Scientist: The target is a bacterial heat shock protein of the Hsp20 family, and the design is a 91-residue helical minibinder.

Target sequence: MSITTWNPWRELETMRERVDRLFSELARWRGGEELGIPIDLQETDDALIVRASLPGFRPEDISVEIRQGVLTIRAETKEEREETKGTWHIRERRVGSAYRAITLPVPVREDEAQATYQHGVLEIRIPKAEAAERRRIPVQVRS

Starting binder: MGPRFSRFISFALGELRREVRRIKKVEDLRLMDRQLWNLLGEFVQLASDALAEVLASGSVEAFLIFRAVFEDGADRLEDAREQQRRRARAQ

Predicted structure:
């Protein structure tokens, strides 16, 4: 079927599968880092609200950047405490560092972003660039 | 593991770059809707720029940014495709 007919949508799906595979291999090679911070991205009338599950860090360990429409969240603890007592029977928590990047769906005012961190959740409120035009007046045609 | 990761990434990104170039050369696709054509052009440009950064830096961070840009662009293209199909049927 696709031999004689070029299908950009099938090529896109193939590329998506390859990117997913690369991510999976990266996660396997980097097994001590949290690369999949769970994130909710909500758009309101005047802002984007991002909520990221990021337990186990102090606020000063967390950095948030917005560059060219991409939001980057990075957390890295400077404290390396080694518990040498006891035997680990289960050790599933990822500690030490976390990273996630997402694209933002609309233009924003990066310099007005505000972040709070409470109960292990990072909340970032980012005003939309278009929010300043809430007074948009409908154009009326008159002769 | 480190050196193998770098080689694996370079090979896989080479494959992706070839696919992006192929999409970029589709001039006779006869995209009837100007919006879909513009989105495709934007997707190709943004994905190519992010991919170039991964190749230049070799960094995990650059790859994760590329993945975010790529997946967002792919989703937008699928949404626009569905919108155009609905409009075509309504006529």
């Amino acid at each position: 079927m696709s031999i004689t007919t070029w299908n950009p949508w099938r090529e896109l799906e193939t590329m998506r599968e390859r990117v997913d595979r690369l991510f999976s291999e990266l996660a396997r090679w980097r097994g001590g880092e949290e690369l999949g911070i769970p994130i909710d991205l909500q758009e309101t009338d005047d802002a984007l609200i991002v909520r990221a599950s990021l337990p186990g860090f102090r606020p000063e360990d967390i950095s948030v950047e917005i560059r060219q429409g991409v939001l980057t969240i990075r957390a890295e603890t400077k404290e390396e405490r080694e518990e040498t007592k006891g035997t680990w029977h289960i050790r599933e928590r990822r500690v030490g560092s976390a990273y996630r990047a997402i694209t933002l769906p609309v233009p924003v005012r990066e310099d007005e972003a505000q972040a709070t961190y409470q109960h292990g959740v990072l909340e970032i409120r980012i005003p939309k660039a278009e929010a300043a035009e809430r007074r948009r007046i409908p154009v009326q045609v008159r002769s | 593991m480190g050196p193998r990761f770098s080689r694996f990434i370079s090979f896989a990104l080479g494959e992706l770059r070839r696919e992006v170039r192929r999409i970029k050369k589709v001039e006779d696709l006869r995209l009837m809707d100007r919006q879909l054509w513009n989105l495709l052009g934007e997707f190709v440009q943004l994905a190519s720029d992010a991919l170039a950064e991964v190749l230049a830096s070799g960094s995990v961070e650059a790859f994760l940014i590329f993945r975010a840009v790529f997946e967002d662009g792919a989703d937008r293209l699928e949404d626009a495709r569905e919108q155009q199909r609905r409009r075509a049927r309504a006529q």

What is the site like?

Colleague: A helical stretch of the target offers hydrophobic W9, L12, M15, V19, L22, F23 and L26, with charged residues such as R16 and D20 among them. Strands contribute V70, Y99, A101 and T103. All structures and binding effects here are computed by a prediction model, and none is measured.

Scientist: The first trial is F5→Y. The binder's F5, in helix 1, rests on the target's L26 and W29.

Colleague: Predicted binding is essentially unchanged, so the starting design remains the running best. Y5 only grazes L26, and the binder's R4 and R22 lose their contacts, suggesting that these matter little.

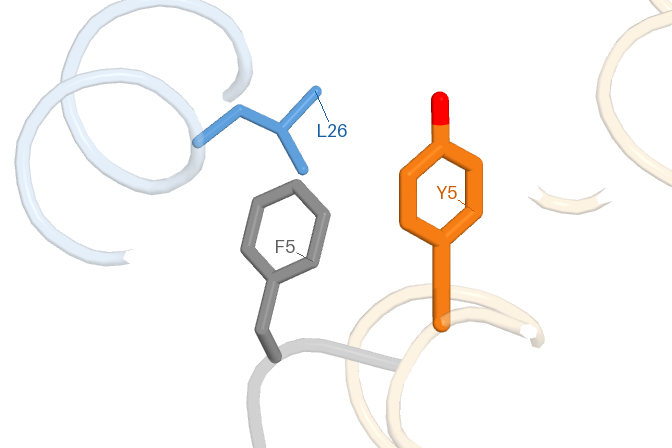
F5→Y near target L26, with the old binder laid onto the new pose, the old side chain gray, the new one orange and target residues blue. Dashes in these pictures mark polar contacts in a single prediction; some don't hold up in repeat predictions, and the text doesn't count them.

Scientist: What about V60→A? That helix 3 valine touches the target's L26 and R30.

Colleague: It comes out far behind in the prediction, with no reliable placement of the binder. Alanine is probably too small to cover L26.

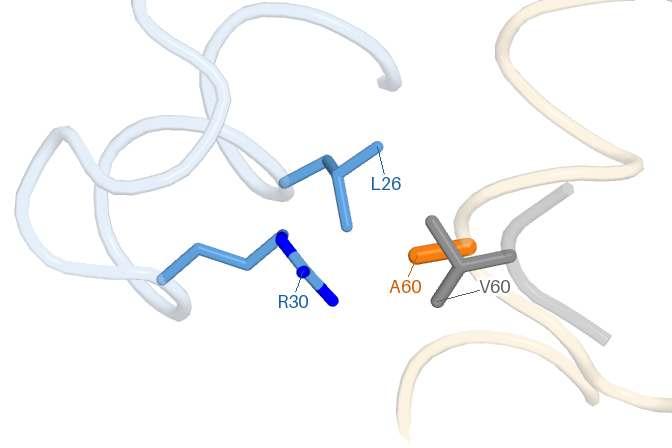
V60→A with target L26 and R30.

Scientist: F8→R/L36→F/E61→F changes all three helices. F8 lies against the target's L22 and E25, L36 against W9, and E61 against Y99.

Colleague: Predicted binding is sharply reduced, and the pose is uncertain. A charge beside L22 or either new ring could be disruptive, but this trial cannot separate them.

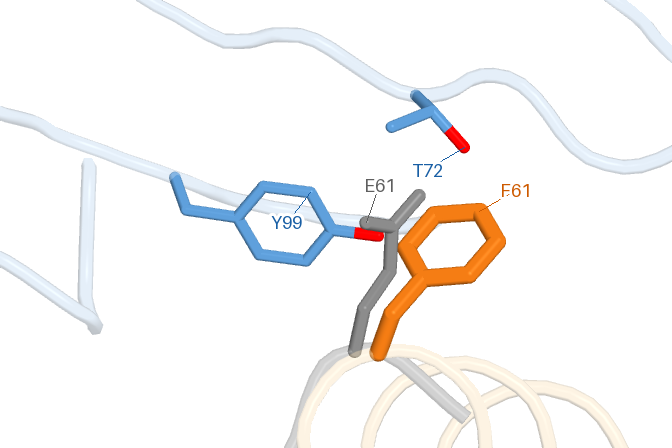
E61→F with target T72 and Y99, the variant laid onto the earlier design's pose.

Scientist: And M1→D/E71→Q? The binder's M1 has no consistent contact, while E71 in helix 3 sits near the target's D20.

Colleague: Predicted binding is improved, making this the running best. D1 meets the target's W29, and Q71 brushes R16 and D20. Replacing glutamate with a neutral amide plausibly relieves repulsion from D20, though D1 may contribute too.

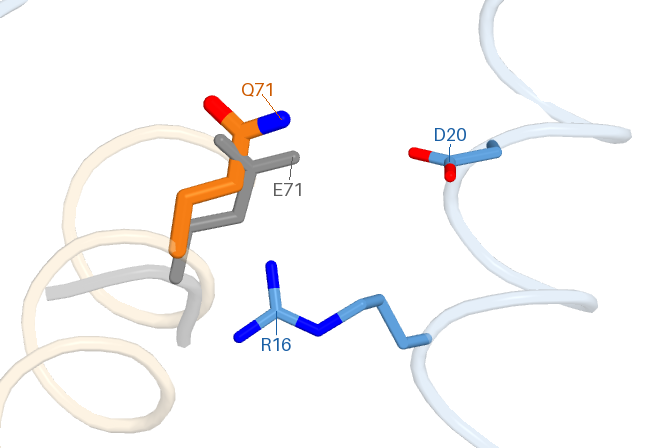
E71→Q with target R16 and D20.

Scientist: On that background, what does I65→L do? The helix 3 isoleucine contacts V70 on a target strand.

Colleague: The variant falls far behind in the prediction and has no trustworthy pose. Leucine is the same size but branches farther from the backbone, so shape seems to matter here.

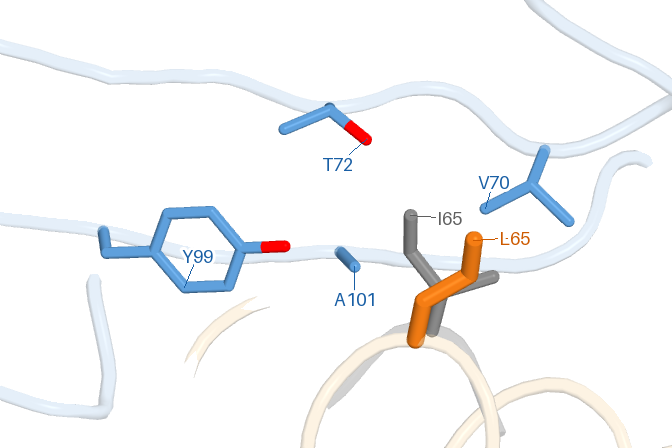
I65→L with target V70, T72, Y99 and A101.

Scientist: Next door is the reverse swap, L64→I. The leucine touches the target's F23 and Y99.

Colleague: Predicted binding is reduced. I64 keeps Y99 and picks up R100, but loses F23. Leucine's shape appears better suited to bridging the target's helix and strand.

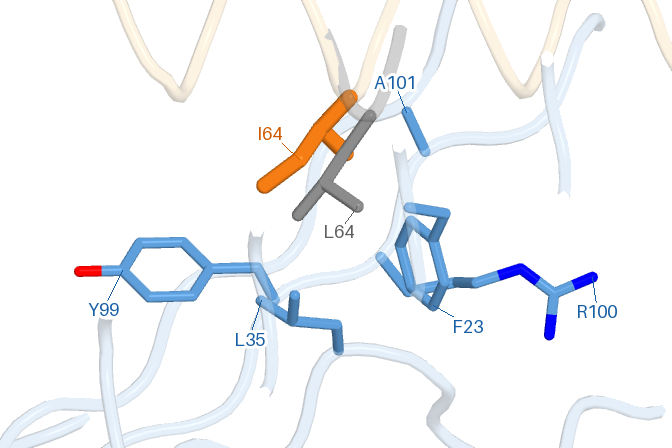
L64→I with target F23, L35, Y99, R100 and A101.

Scientist: How does A12→I/R67→Q fare? In the running best, A12 in helix 1 has no regular partner, and R67 in helix 3 lies across the target's V19 and F23.

Colleague: It is far behind in the prediction. I12 reaches the target's R18, while Q67 keeps F23 but loses V19. Elsewhere, the binder gains contacts with Y99 and T72 and loses I102. Arginine's long hydrocarbon stem may cover this patch better, although I12 could share the blame.

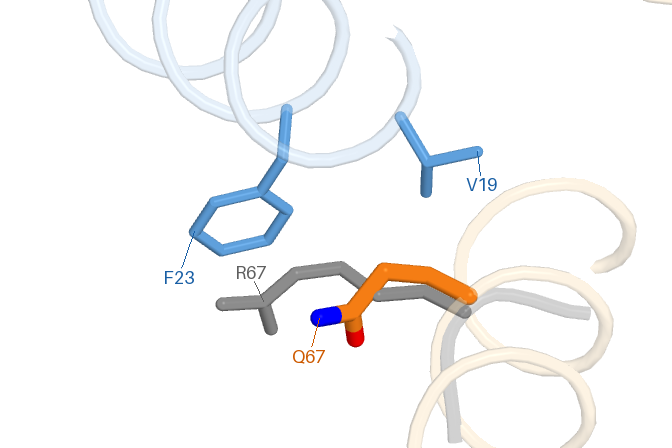
R67→Q with target V19 and F23.

Scientist: Consider F5→W/F70→H. The binder's F5 now touches the target's L26, and F70 in helix 3 nestles among M15, R16 and V19.

Colleague: Predicted binding is greatly reduced, with no dependable pose. Histidine is smaller and more polar, probably a poor match for that greasy patch, but the bulkier W5 is a suspect too.

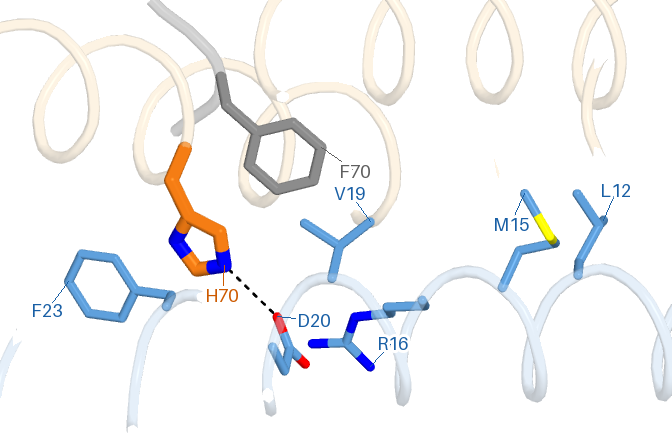
F70→H with target L12, M15, R16, V19, D20 and F23.

Scientist: What about F70→I alone, facing the same M15, R16 and V19?

Colleague: That also lands far behind in the prediction, without a settled pose. Being hydrophobic is apparently insufficient. The position seems to need phenylalanine's broad, nonpolar ring.

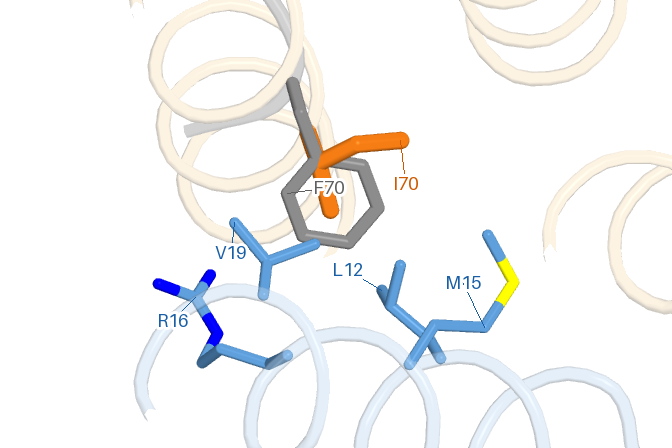
F70→I with target L12, M15, R16 and V19, the variant laid onto the earlier design's pose.

Scientist: Take L16→V/A74→M/D75→L. L16 in helix 1 touches the target's M15. In helix 3, A74 touches L12, and D75 forms a salt bridge with R16.

Colleague: Predicted binding is reduced. V16 meets the target's M15 and R18, and M74 meets L12 and R16, but L75 finds no stable partner. The binder's L77 also loses L12, and its E78 approaches the like-charged E13. The lost salt bridge may outweigh the added packing, though no substitution is isolated.

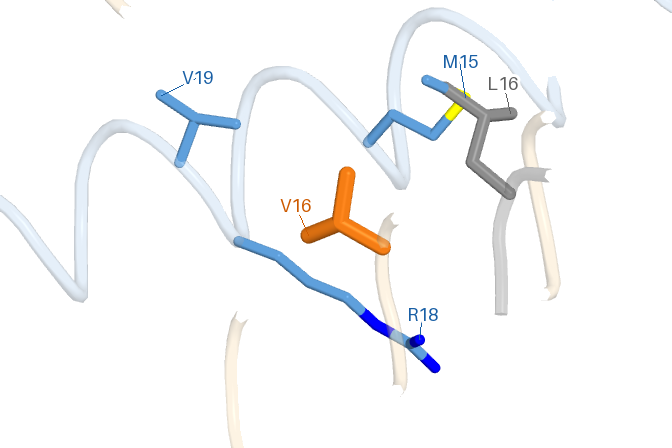
L16→V with target M15, R18 and V19, the old binder laid onto the new pose.

Scientist: And F43→Y? This helix 2 phenylalanine leans on the target's L12.

Colleague: The tyrosine comes out behind in the prediction and holds no lasting contact. Its hydroxyl is probably awkward to accommodate in nonpolar surroundings.

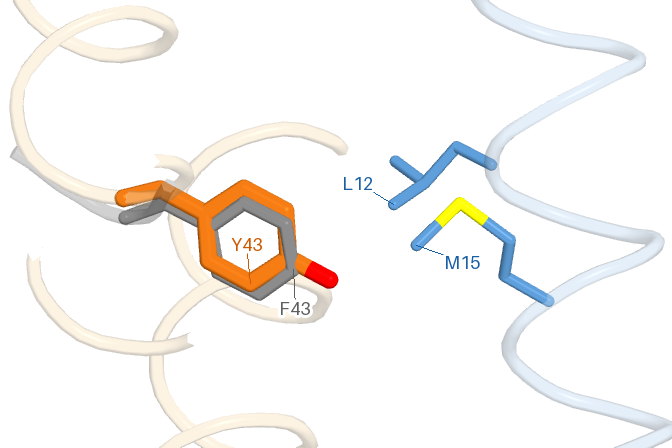
F43→Y with target L12 and M15.

Scientist: In F5→L/R67→S/R81→Q, the old residues touch the target's L26, the V19 and F23 patch, and W9, respectively.

Colleague: Predicted binding is much reduced, and the binder cannot be placed with confidence. All the replacements are smaller, so lost packing is a reasonable guess, without singling out a position.

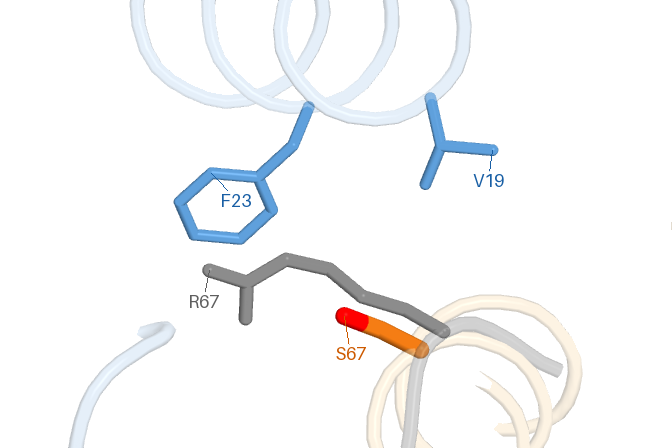
R67→S with target V19 and F23, the variant laid onto the earlier design's pose.

Scientist: What does L36→F do by itself, where the leucine meets the target's W9?

Colleague: It trails by a wide margin in the prediction, with no reliable pose. The ring may crowd W9. This substitution could be enough to explain the earlier result for F8→R/L36→F/E61→F.

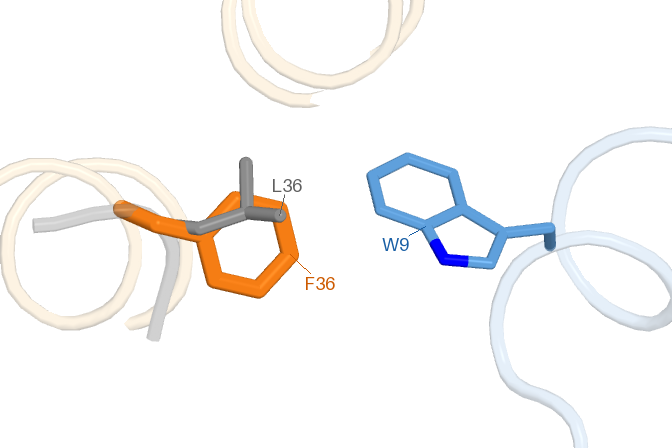
L36→F with target W9, the variant laid onto the earlier design's pose.

Scientist: And R67→E alone, replacing the binder arginine that covers V19 and F23?

Colleague: Predicted binding is heavily reduced, and the pose is again unresolved. Glutamine, serine and glutamate are all shorter and uncharged or negative, so length, positive charge or both may matter. Only glutamate is tested alone.

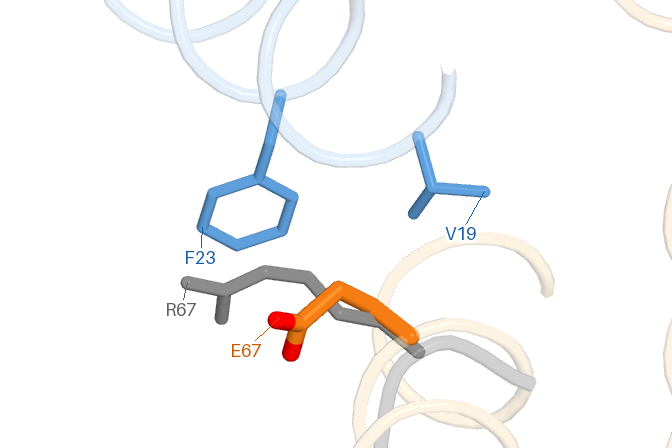
R67→E with target V19 and F23.

Scientist: Now Q35→L/L40→A/E78→T. Neither Q35 nor L40 in helix 2 has a consistent target contact, while E78 in helix 3 forms a salt bridge with the target's R16.

Colleague: This comes out ahead in the prediction and becomes the running best. The pose shifts: A40 settles against the target's P8 and W9, and the binder's W37 meets N7, P8 and W9, while its M32 and L16 lose contacts. T78 hydrogen-bonds to R16, and L35 stays off the target. A smaller residue at 40 may let helix 2 approach more closely, but the credit belongs to the set.

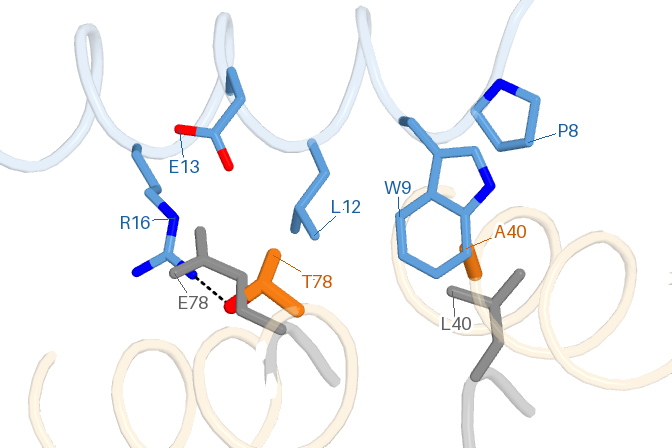
E78→T and L40→A with target P8, W9, L12, E13 and R16.

Scientist: From there, what about A40→L/E61→F? A40 touches the target's P8 and W9, and E61 now rests on Y99 and forms a salt bridge with R74.

Colleague: Predicted binding is strongly reduced, with no credible pose. Leucine may not fit the closer approach, and phenylalanine cannot keep the salt bridge. Either could be responsible, since E61→F never appears alone.

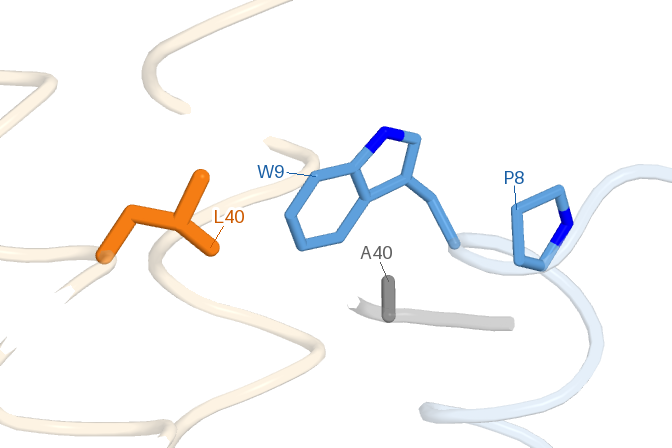
A40→L with target P8 and W9, the variant laid onto the earlier design's pose.

Scientist: How about L31→E? This helix 2 leucine makes no steady contact with the target.

Colleague: It comes out far ahead in the prediction and is carried forward. E31 makes no regular contact either. Elsewhere, the binder's L13 gains the target's G69 and T103, its R17 hydrogen-bonds to the backbone of L104, and its L51 loses M15 and L22. The effect looks indirect, perhaps through how the helices sit together, and E31's own contacts do not explain it.

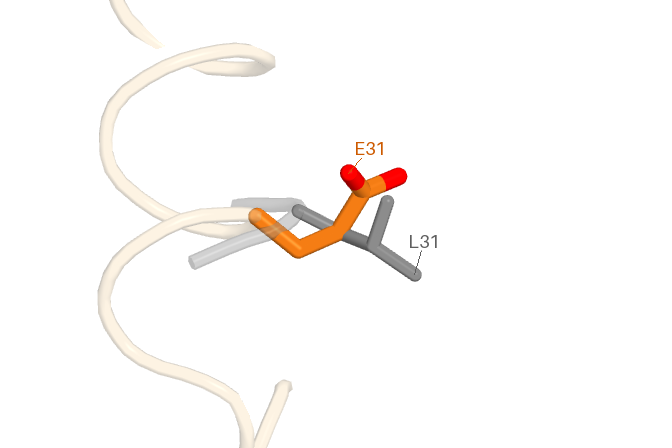
L31→E, with no target residue close enough to be drawn.

Scientist: Which design is best overall?

Colleague: The one carrying M1→D/L31→E/Q35→L/L40→A/E71→Q/E78→T. It is far ahead of the start in the prediction, with a confidently modelled interface in which D1 now forms a salt bridge with the target's R67.

Final binder: DGPRFSRFISFALGELRREVRRIKKVEDLREMDRLLWNLAGEFVQLASDALAEVLASGSVEAFLIFRAVFQDGADRLTDAREQQRRRARAQ

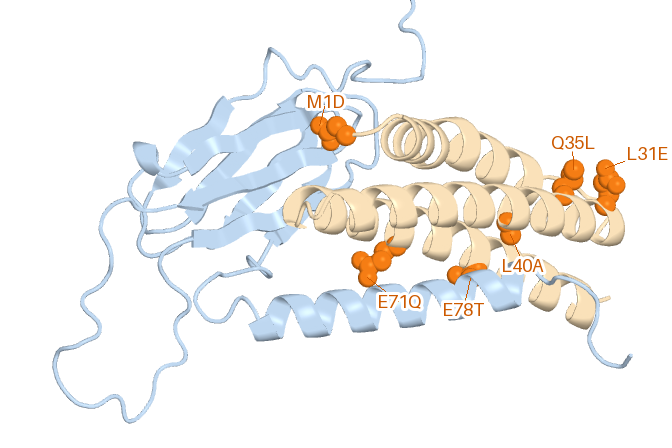
The whole final complex, with the target pale blue, the binder pale orange and side chains that differ from the start as orange spheres.

Scientist: So what does this target want from a binder?

Colleague: The predictions favor closely fitted hydrophobic packing, led by binder helix 3: valine at 60 against the target's L26, leucine at 64 between F23 and Y99, isoleucine at 65 on V70, arginine at 67 across V19 and F23, and phenylalanine at 70 among L12, M15 and V19. F63 joins this patch but is untested. In helix 2, they favor leucine at 36 beside the target's W9 and phenylalanine at 43 on L12.

With less certainty, since these change only in groups, they favor a small residue at 40, a neutral one at 71 near the target's D20, and polar partners for its arginines: E61 for R74, and D75 and T78 for R16. Glutamate is preferred to leucine at 31, away from the interface. The changes to avoid are shrinking 60, 67 or 70, altering the branching at 64 or 65, enlarging 36 and adding a hydroxyl at 43.